Student: What surface does this minibinder cover on its target, an EthD family reductase from Exilibacterium tricleocarpae?

Target: MVRITTLYQNTEGAHFDFDYYVDTHLELIRQRMEGAGLVGMEVIKGMSNPDGSPAEHLCIFHIYFTTLEAGLRGIEQHGEEFAADIVNYTNIEPQVQIGAVVHRYTAS

Starting binder: GASAAFRSSRRSRRTRRRYRRLWRRVRRLLRALRRRLRASGGDEFDEETYALAQEALRLIFEVGALAQ

Computed backbone of the complex, before any changes:
């Protein structure tokens, strides 16, 4: 299992449209990737720090694939379409990290 | 004027060429990575494969920035 994480930093002038992201952008990803190795997606809104300061990231997104090959195939086939939609939800260029999931526990 | 229109047109052509070059690099890189991964028997802990996959993802987001 592989996880791709995108981190949208909370810089001056940054905006992020969560409604468009969840209702349109992630739905596009689901429609293209369902049954092609997509395990799941998580959208995390950055909440204020304990001292009241804004979160470092406006949004953190995780997408999970069964294998690295499945993720790479999906990106090759659909990545241009996904990238073209970015302008519709944010002006932030995210930081990206890919990792191998070495352990996962989900409580029932 | 005409000078402004000419510069805008040339900028658009340069941006389109860079966009196409970046996308060709991404596609070639991803195909090569898939072949490498299959040849390695699906080793998902191969650090070189992950480094190249990371570069491909970085380029994809750079392409998205050009579309803005």
């Amino acid at each position: 299992m592989v996880r791709i994480t995108t981190l949208y930093q909370n810089t001056e002038g940054a905006h992020f449209d969560f409604d468009y992201y969840v209702d349109t952008h992630l739905e596009l990803i689901r429609q293209r990737m369902e049954g092609a190795g997509l395990v799941g997606m998580e959208v995390i809104k950055g909440m204020s720090n304990p001292d009241g300061s804004p979160a470092e990231h406006l949004c953190i997104f995780h997408i999970y694939f069964t294998t690295l090959e499945a993720g790479l195939r999906g990106i090759e086939q659909h990545g241009e379409e996904f990238a073209a939609d970015i302008v519709n939800y944010t002006n932030i260029e995210p930081q990206v990290q890919i990792g191998a999931v070495v352990h996962r526990y989900t409580a029932s | 004027g005409a000078s402004a229109a000419f510069r805008s047109s040339r900028r658009s052509r340069r941006t389109r060429r860079r966009y196409r070059r970046l996308w060709r690099r991404v596609r070639r890189l991803l195909r090569a990575l898939r072949r490498r991964l299959r040849a390695s028997g699906g080793d998902e802990f191969d650090e070189e494969t992950y480094a190249l996959a990371q570069e491909a993802l970085r380029l994809i987001f750079e392409v998205g920035a050009l579309a803005q």

Tutor: It covers a glutamate-rich helical face, neighboring strands with mostly nonpolar side chains, and adjoining loops. Structures and outcomes alike are computed, with each effect judged by a prediction model's interface score and nothing measured in a lab.

Student: What about changing binder arginine 27 to serine and glutamate 62 to glutamine?

Tutor: Arg27, in helix 2, forms a salt bridge with target Glu80; Glu62, in helix 3, grazes target Glu93. Predicted binding is about the same, so the starting design remains the current lead. Ser27 only brushes target Glu76 and Gln62 stays near Glu93, suggesting the bridge is dispensable.

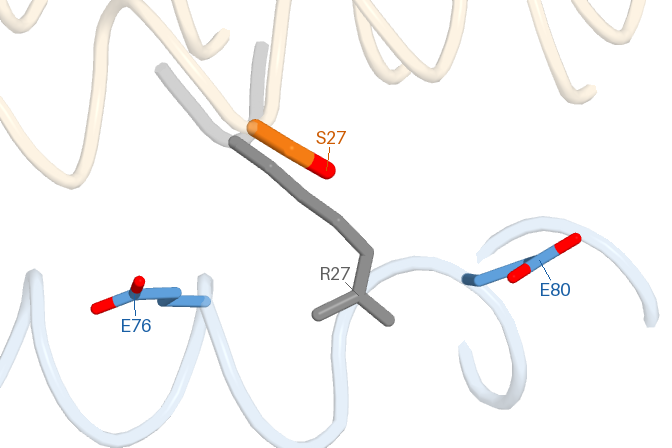
Arginine 27 to serine, with the old side chain gray, the new one orange, and target Glu76 and Glu80 blue. In every panel, a dashed line is a polar contact in that particular model; the text counts only contacts that most of the models share.

Student: And binder isoleucine 60 to methionine?

Tutor: Ile60, in helix 3, lightly touches target Ile75, Gly79 and Ala83. This candidate is superior by the score and becomes the current lead. Met60 rests against Gly79, probably because its longer, flexible side chain reaches the space glycine leaves open.

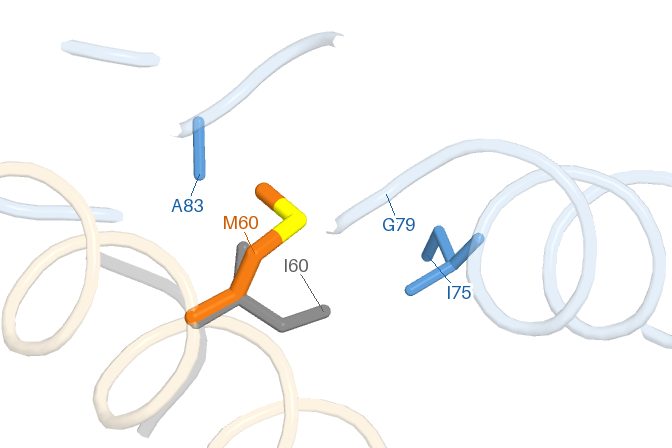
Isoleucine 60 to methionine, with target Ile75, Gly79 and Ala83.

Student: How does binder glutamine 68 to arginine fare?

Tutor: This terminal residue contacts target Val87 and hydrogen-bonds to the backbone of target Thr90. The substitution is computed to be neutral and is dropped. Arg68 keeps Val87 and trades the bond for contact with target Asn91, perhaps an even exchange.

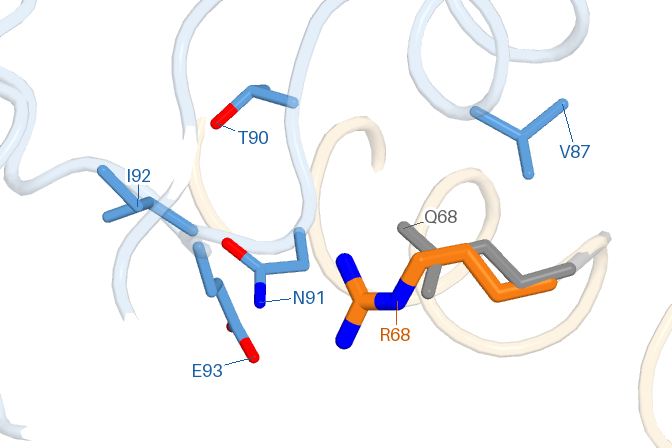
Glutamine 68 to arginine, with target Val87, Thr90 and Asn91.

Student: What about binder arginine 58 to methionine?

Tutor: Arg58, in helix 3, has no consistent target partner. Predicted binding hardly moves, and the current lead stays. Met58 just reaches target Val96, apparently too lightly to matter.

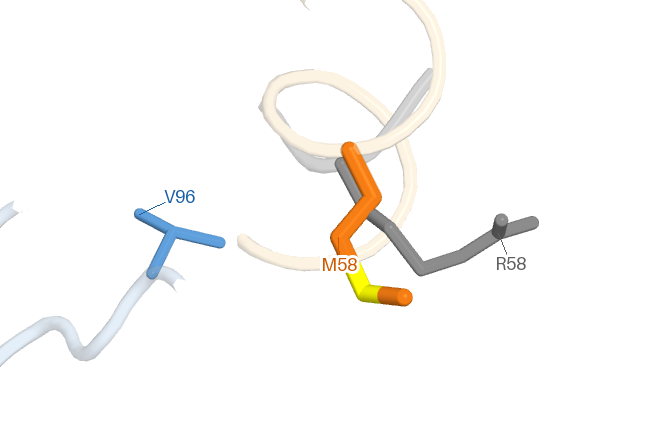
Arginine 58 to methionine, with target Val96.

Student: Suppose the binder changes alanine 53 to arginine and glutamate 62 to leucine?

Tutor: In helix 3, Ala53 grazes target Leu68, Leu72 and Ile98, while Glu62 sits near the like-charged target Glu93. Predicted binding is far weaker, and neither is kept. No reliable binding pose emerges. A bulky, charged arginine plausibly cannot fit that nonpolar space, though the two effects are not separated.

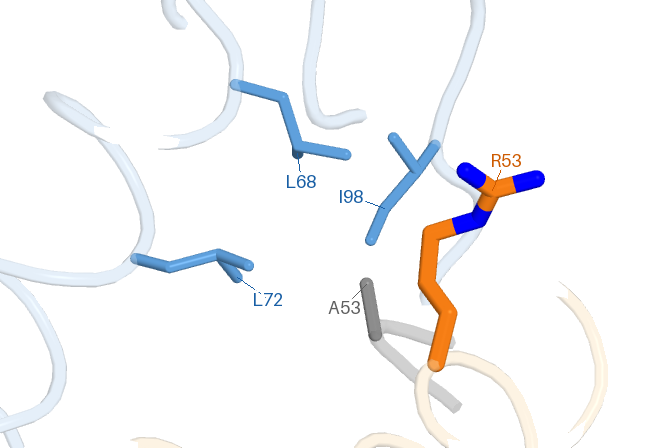
Alanine 53 to arginine, with target Leu68, Leu72 and Ile98.

Student: And binder phenylalanine 61 to tyrosine?

Tutor: Phe61, in helix 3, nestles among target Thr6, Ile86, Pro94 and Val96. The candidate is about level by the score, so phenylalanine stays. Tyr61 keeps those partners, suggesting that the ring does the work and the hydroxyl adds little.

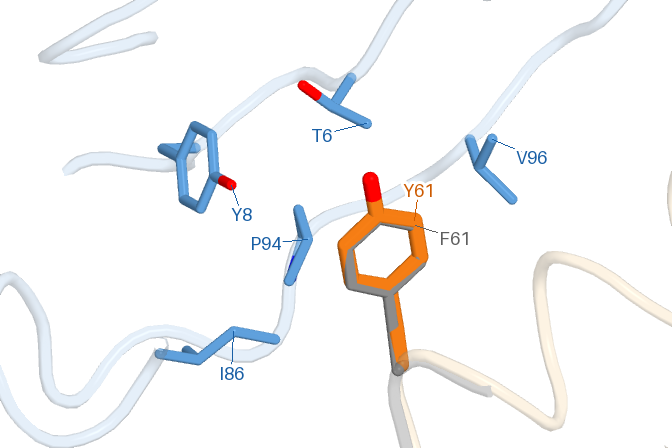
Phenylalanine 61 to tyrosine, with target Thr6, Ile86, Pro94 and Val96.

Student: What does binder glycine 42 to aspartate do?

Tutor: Gly42, in the loop between helices 2 and 3, makes no lasting target contact. The substitution is computed to be favorable and joins the current lead. Asp42 touches and hydrogen-bonds to target Thr67, and binder Arg31 gains a salt bridge with target Glu76. Anchoring the loop may outweigh the hydrogen bonds lost by binder Glu44 and Gln68.

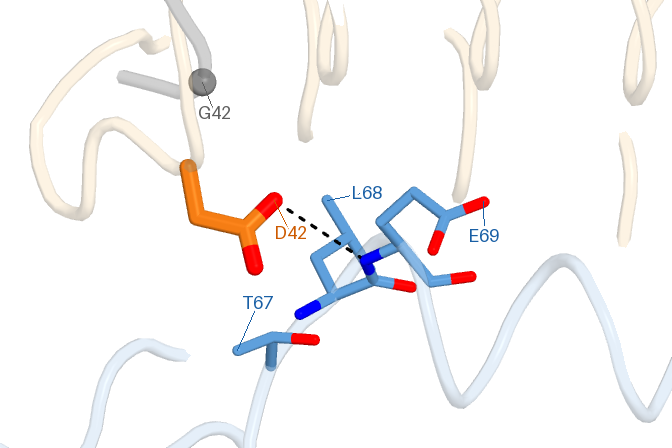
Glycine 42 to aspartate, with target Thr67, Leu68 and Glu69.

Student: And binder alanine 5 to arginine?

Tutor: Ala5, in helix 1, has no regular contact with the target. Predicted binding is essentially unchanged, so alanine remains. Arg5 finds no partner either, which likely explains why.

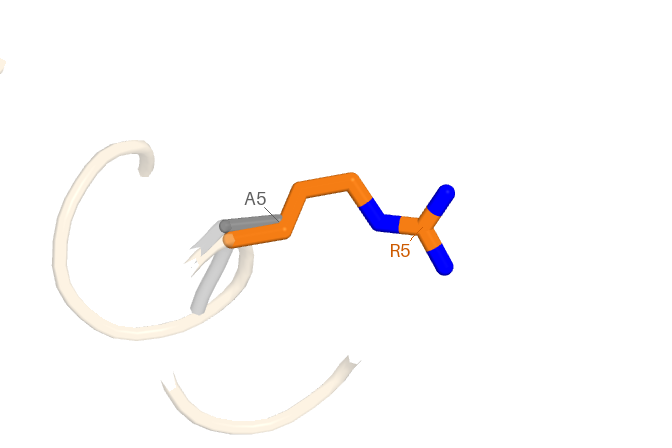
Alanine 5 to arginine, with no target residue close enough to draw.

Student: How about binder leucine 37 to threonine with arginine 58 to valine?

Tutor: Leu37, in helix 2, lies against target Leu68 and Glu69; Arg58 now skims target Glu93 and Val96. The pair is inferior by the score and is set aside. Thr37 retains only Leu68, Val58 brushes Val96, and binder Arg31 loses its bridge. The smaller, polar threonine may loosen helix 2, but valine could contribute.

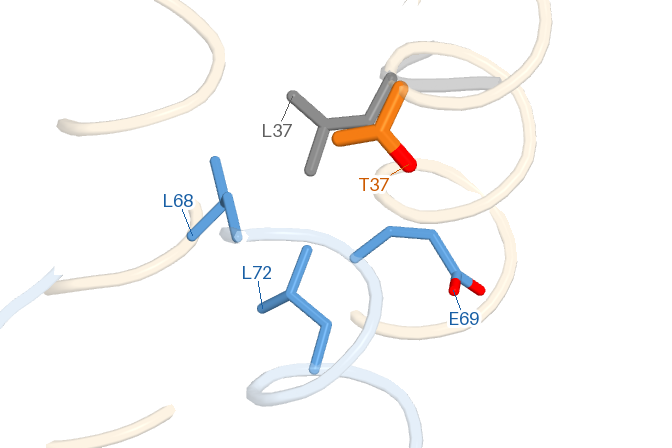
Leucine 37 to threonine, with target Leu68, Glu69 and Leu72.

Student: What of binder glutamine 54 to arginine with phenylalanine 61 to isoleucine?

Tutor: Gln54, in helix 3, contacts target Gln97 and Ile98, while Phe61 occupies its usual niche. This candidate is computed to be strongly unfavorable and is discarded. Arg54 only grazes target Val96 and Ile98; Ile61 touches target Glu93, Pro94 and Val96 but misses Thr6 and Ile86. Either substitution could undermine packing along the strands.

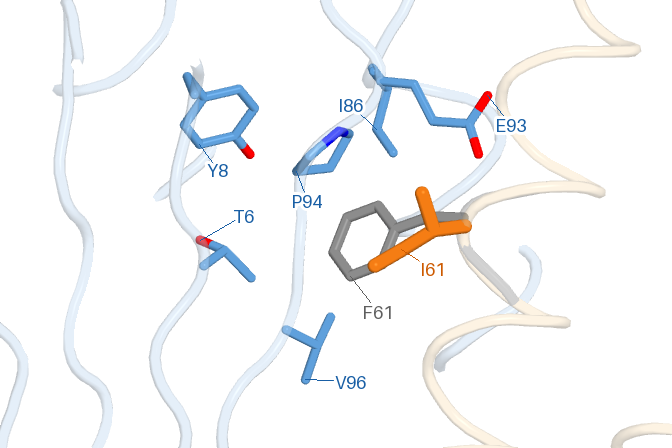
Phenylalanine 61 to isoleucine, with target Thr6, Ile86, Glu93, Pro94 and Val96.

Student: And binder arginine 38 to aspartate?

Tutor: Arg38, in helix 2, forms a salt bridge with target Glu69. Predicted binding is weaker, so arginine stays. Asp38 puts a negative charge beside Glu69, and binder Arg34 also loses its bridge there. Repulsion has likely replaced attraction.

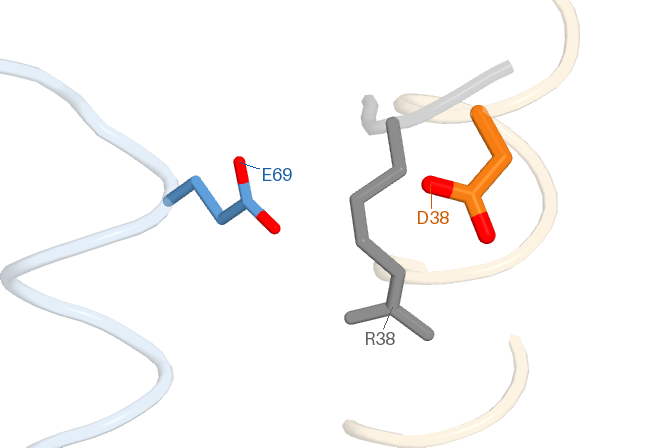
Arginine 38 to aspartate, with target Glu69.

Student: What happens with binder arginine 34 to aspartate?

Tutor: Arg34, in helix 2, bridges target Glu69 and Glu76 while lying against target Leu72 and the like-charged Arg73. The substitution is computed to be unfavorable and is not kept. Asp34 pairs with Arg73 but sits near Glu69, so the new attraction apparently cannot replace the glutamate bridges.

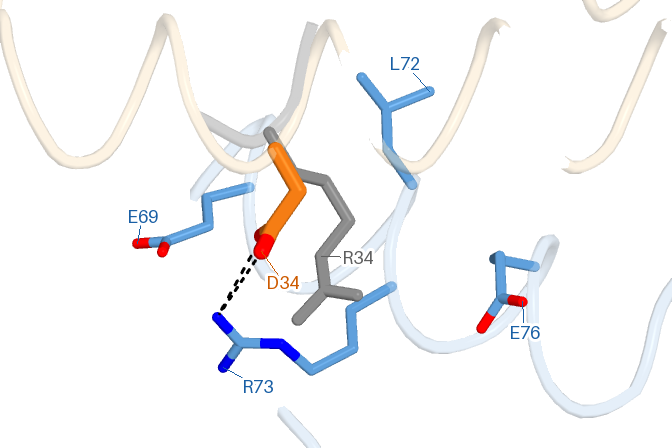
Arginine 34 to aspartate, with target Glu69, Leu72, Arg73 and Glu76.

Student: And binder arginine 34 to tyrosine?

Tutor: Again, the arginine spans target Glu69 and Glu76. By the score this candidate is far inferior, and the current lead stands. Tyr34 lies against target Arg73 and hydrogen-bonds to its backbone and to Glu76, while binder Tyr50 loses target Val2 and Leu68. Neutral hydrogen bonds seem a poor replacement for charge pairing here.

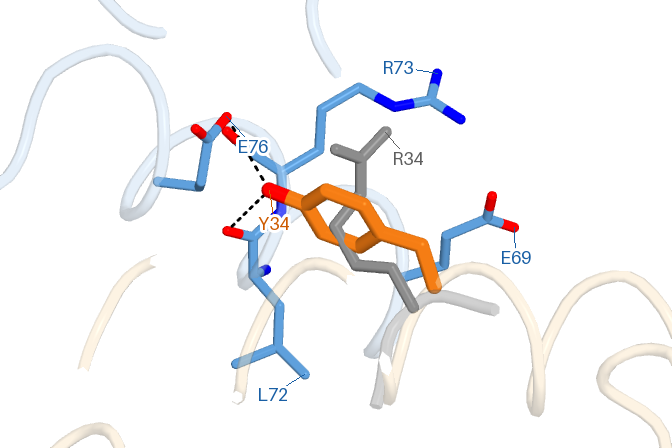
Arginine 34 to tyrosine, with target Glu69, Leu72, Arg73 and Glu76.

Student: What about binder arginine 34 to histidine with tyrosine 50 to tryptophan?

Tutor: Arg34 holds those same bridges; Tyr50, in helix 3, covers target Val2, Leu68, Ile98 and Gly99. Predicted binding is weaker, and both are dropped. His34 hydrogen-bonds to target Glu76 without a salt bridge, and binder Arg31 and Arg38 lose theirs. Trp50 shifts to target Ile98, Gly99 and Ala100. Lost charge pairing is a plausible cause, although tryptophan's share is unknown.

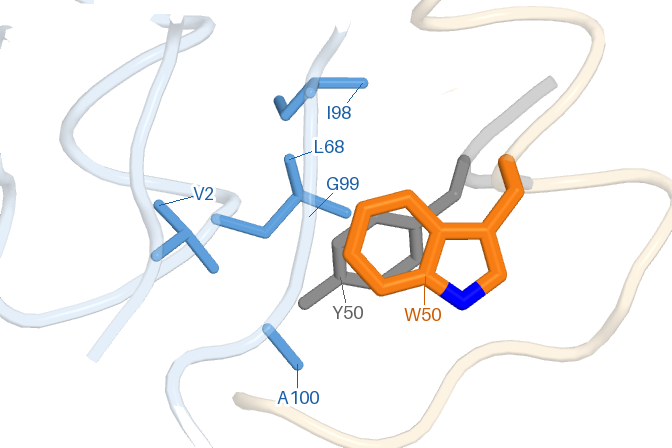
Tyrosine 50 to tryptophan, with target Val2, Leu68, Ile98, Gly99 and Ala100.

Student: And binder tyrosine 19 to arginine together with arginine 34 to tyrosine?

Tutor: Tyr19, in helix 2, hydrogen-bonds to target Glu80, and Arg34 pairs with its glutamates. The combination is inferior by the score and is not adopted. Arg19 just brushes target Ala84, while Tyr34 contacts and hydrogen-bonds to target Leu72, Arg73 and Glu76. The loss is milder than with Tyr34 alone, so Arg19 may compensate, though its own contact does not explain how.

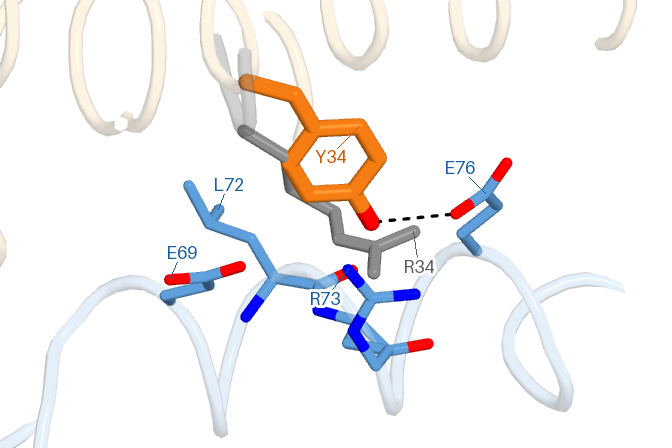
Arginine 34 to tyrosine in this pair, with target Glu69, Leu72, Arg73 and Glu76.

Student: How do binder arginine 13 to proline and leucine 33 to isoleucine fare?

Tutor: Both sit in helix 2, where Arg13 has no stable target contact and Leu33 meets target Leu72. Predicted binding is similar, so neither carries forward. Pro13 stays unengaged and Ile33 keeps Leu72, probably a conservative swap. Binder Ala2 and Ser3 pick up target Glu80 without evident benefit.

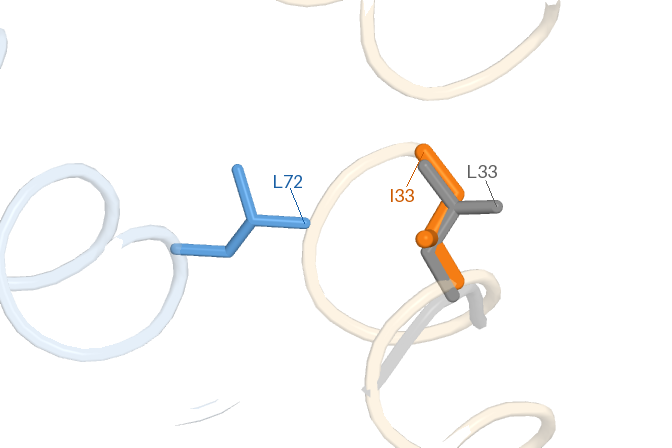
Leucine 33 to isoleucine, with target Leu72.

Student: And binder arginine 20 to phenylalanine with leucine 33 to threonine?

Tutor: Arg20, in helix 2, lacks a consistent target partner, and Leu33 rests on target Leu72. Predicted binding is stronger, making this the current lead. Phe20 has no partner either, Thr33 keeps Leu72, and binder Arg27 loses its bridge to target Glu80. The contacts do not explain the gain, and neither substitution can be credited alone.

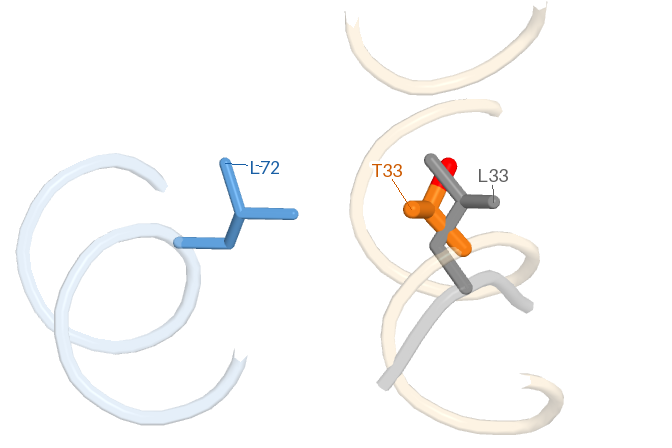
Leucine 33 to threonine, with target Leu72.

Student: Which design is best overall?

Tutor: The binder carrying Phe20, Thr33, Asp42 and Met60 is far superior to the start by the score, with a confidently predicted interface.

Final binder: GASAAFRSSRRSRRTRRRYFRLWRRVRRLLRATRRRLRASGDDEFDEETYALAQEALRLMFEVGALAQ

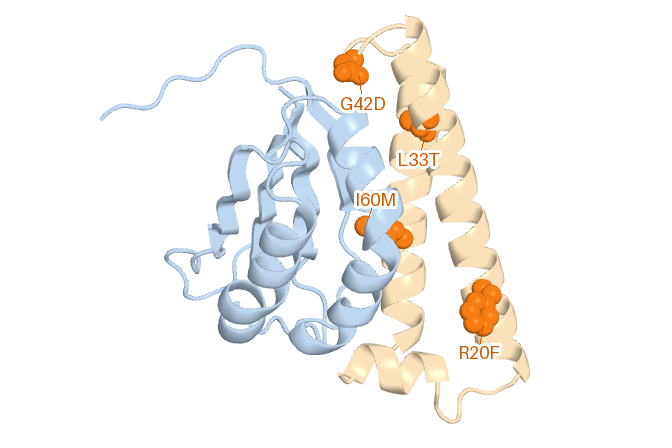
The whole final complex, with the target pale blue, the binder pale orange, and side chains that differ from the start as orange spheres.

Student: So what does this target want from a binder?

Tutor: Along helix 2, the predictions favor positive charge, with binder Arg34 and Arg38 facing target Glu69 and Arg34 also reaching target Glu76. They favor binder Asp42 as a hydrogen-bond partner for target Thr67, and a long, nonpolar Met60 over target Gly79. Binder Leu30, Leu37, Tyr50, Leu57 and an aromatic ring at 61 supply much of the modelled packing.

They disfavor aspartate at binder position 34 or 38, and tyrosine at 34. With less certainty, because the substitutions come in pairs, they also argue against histidine at 34, arginine at 53 or 54, shrinking Leu37, and removing the ring at 61.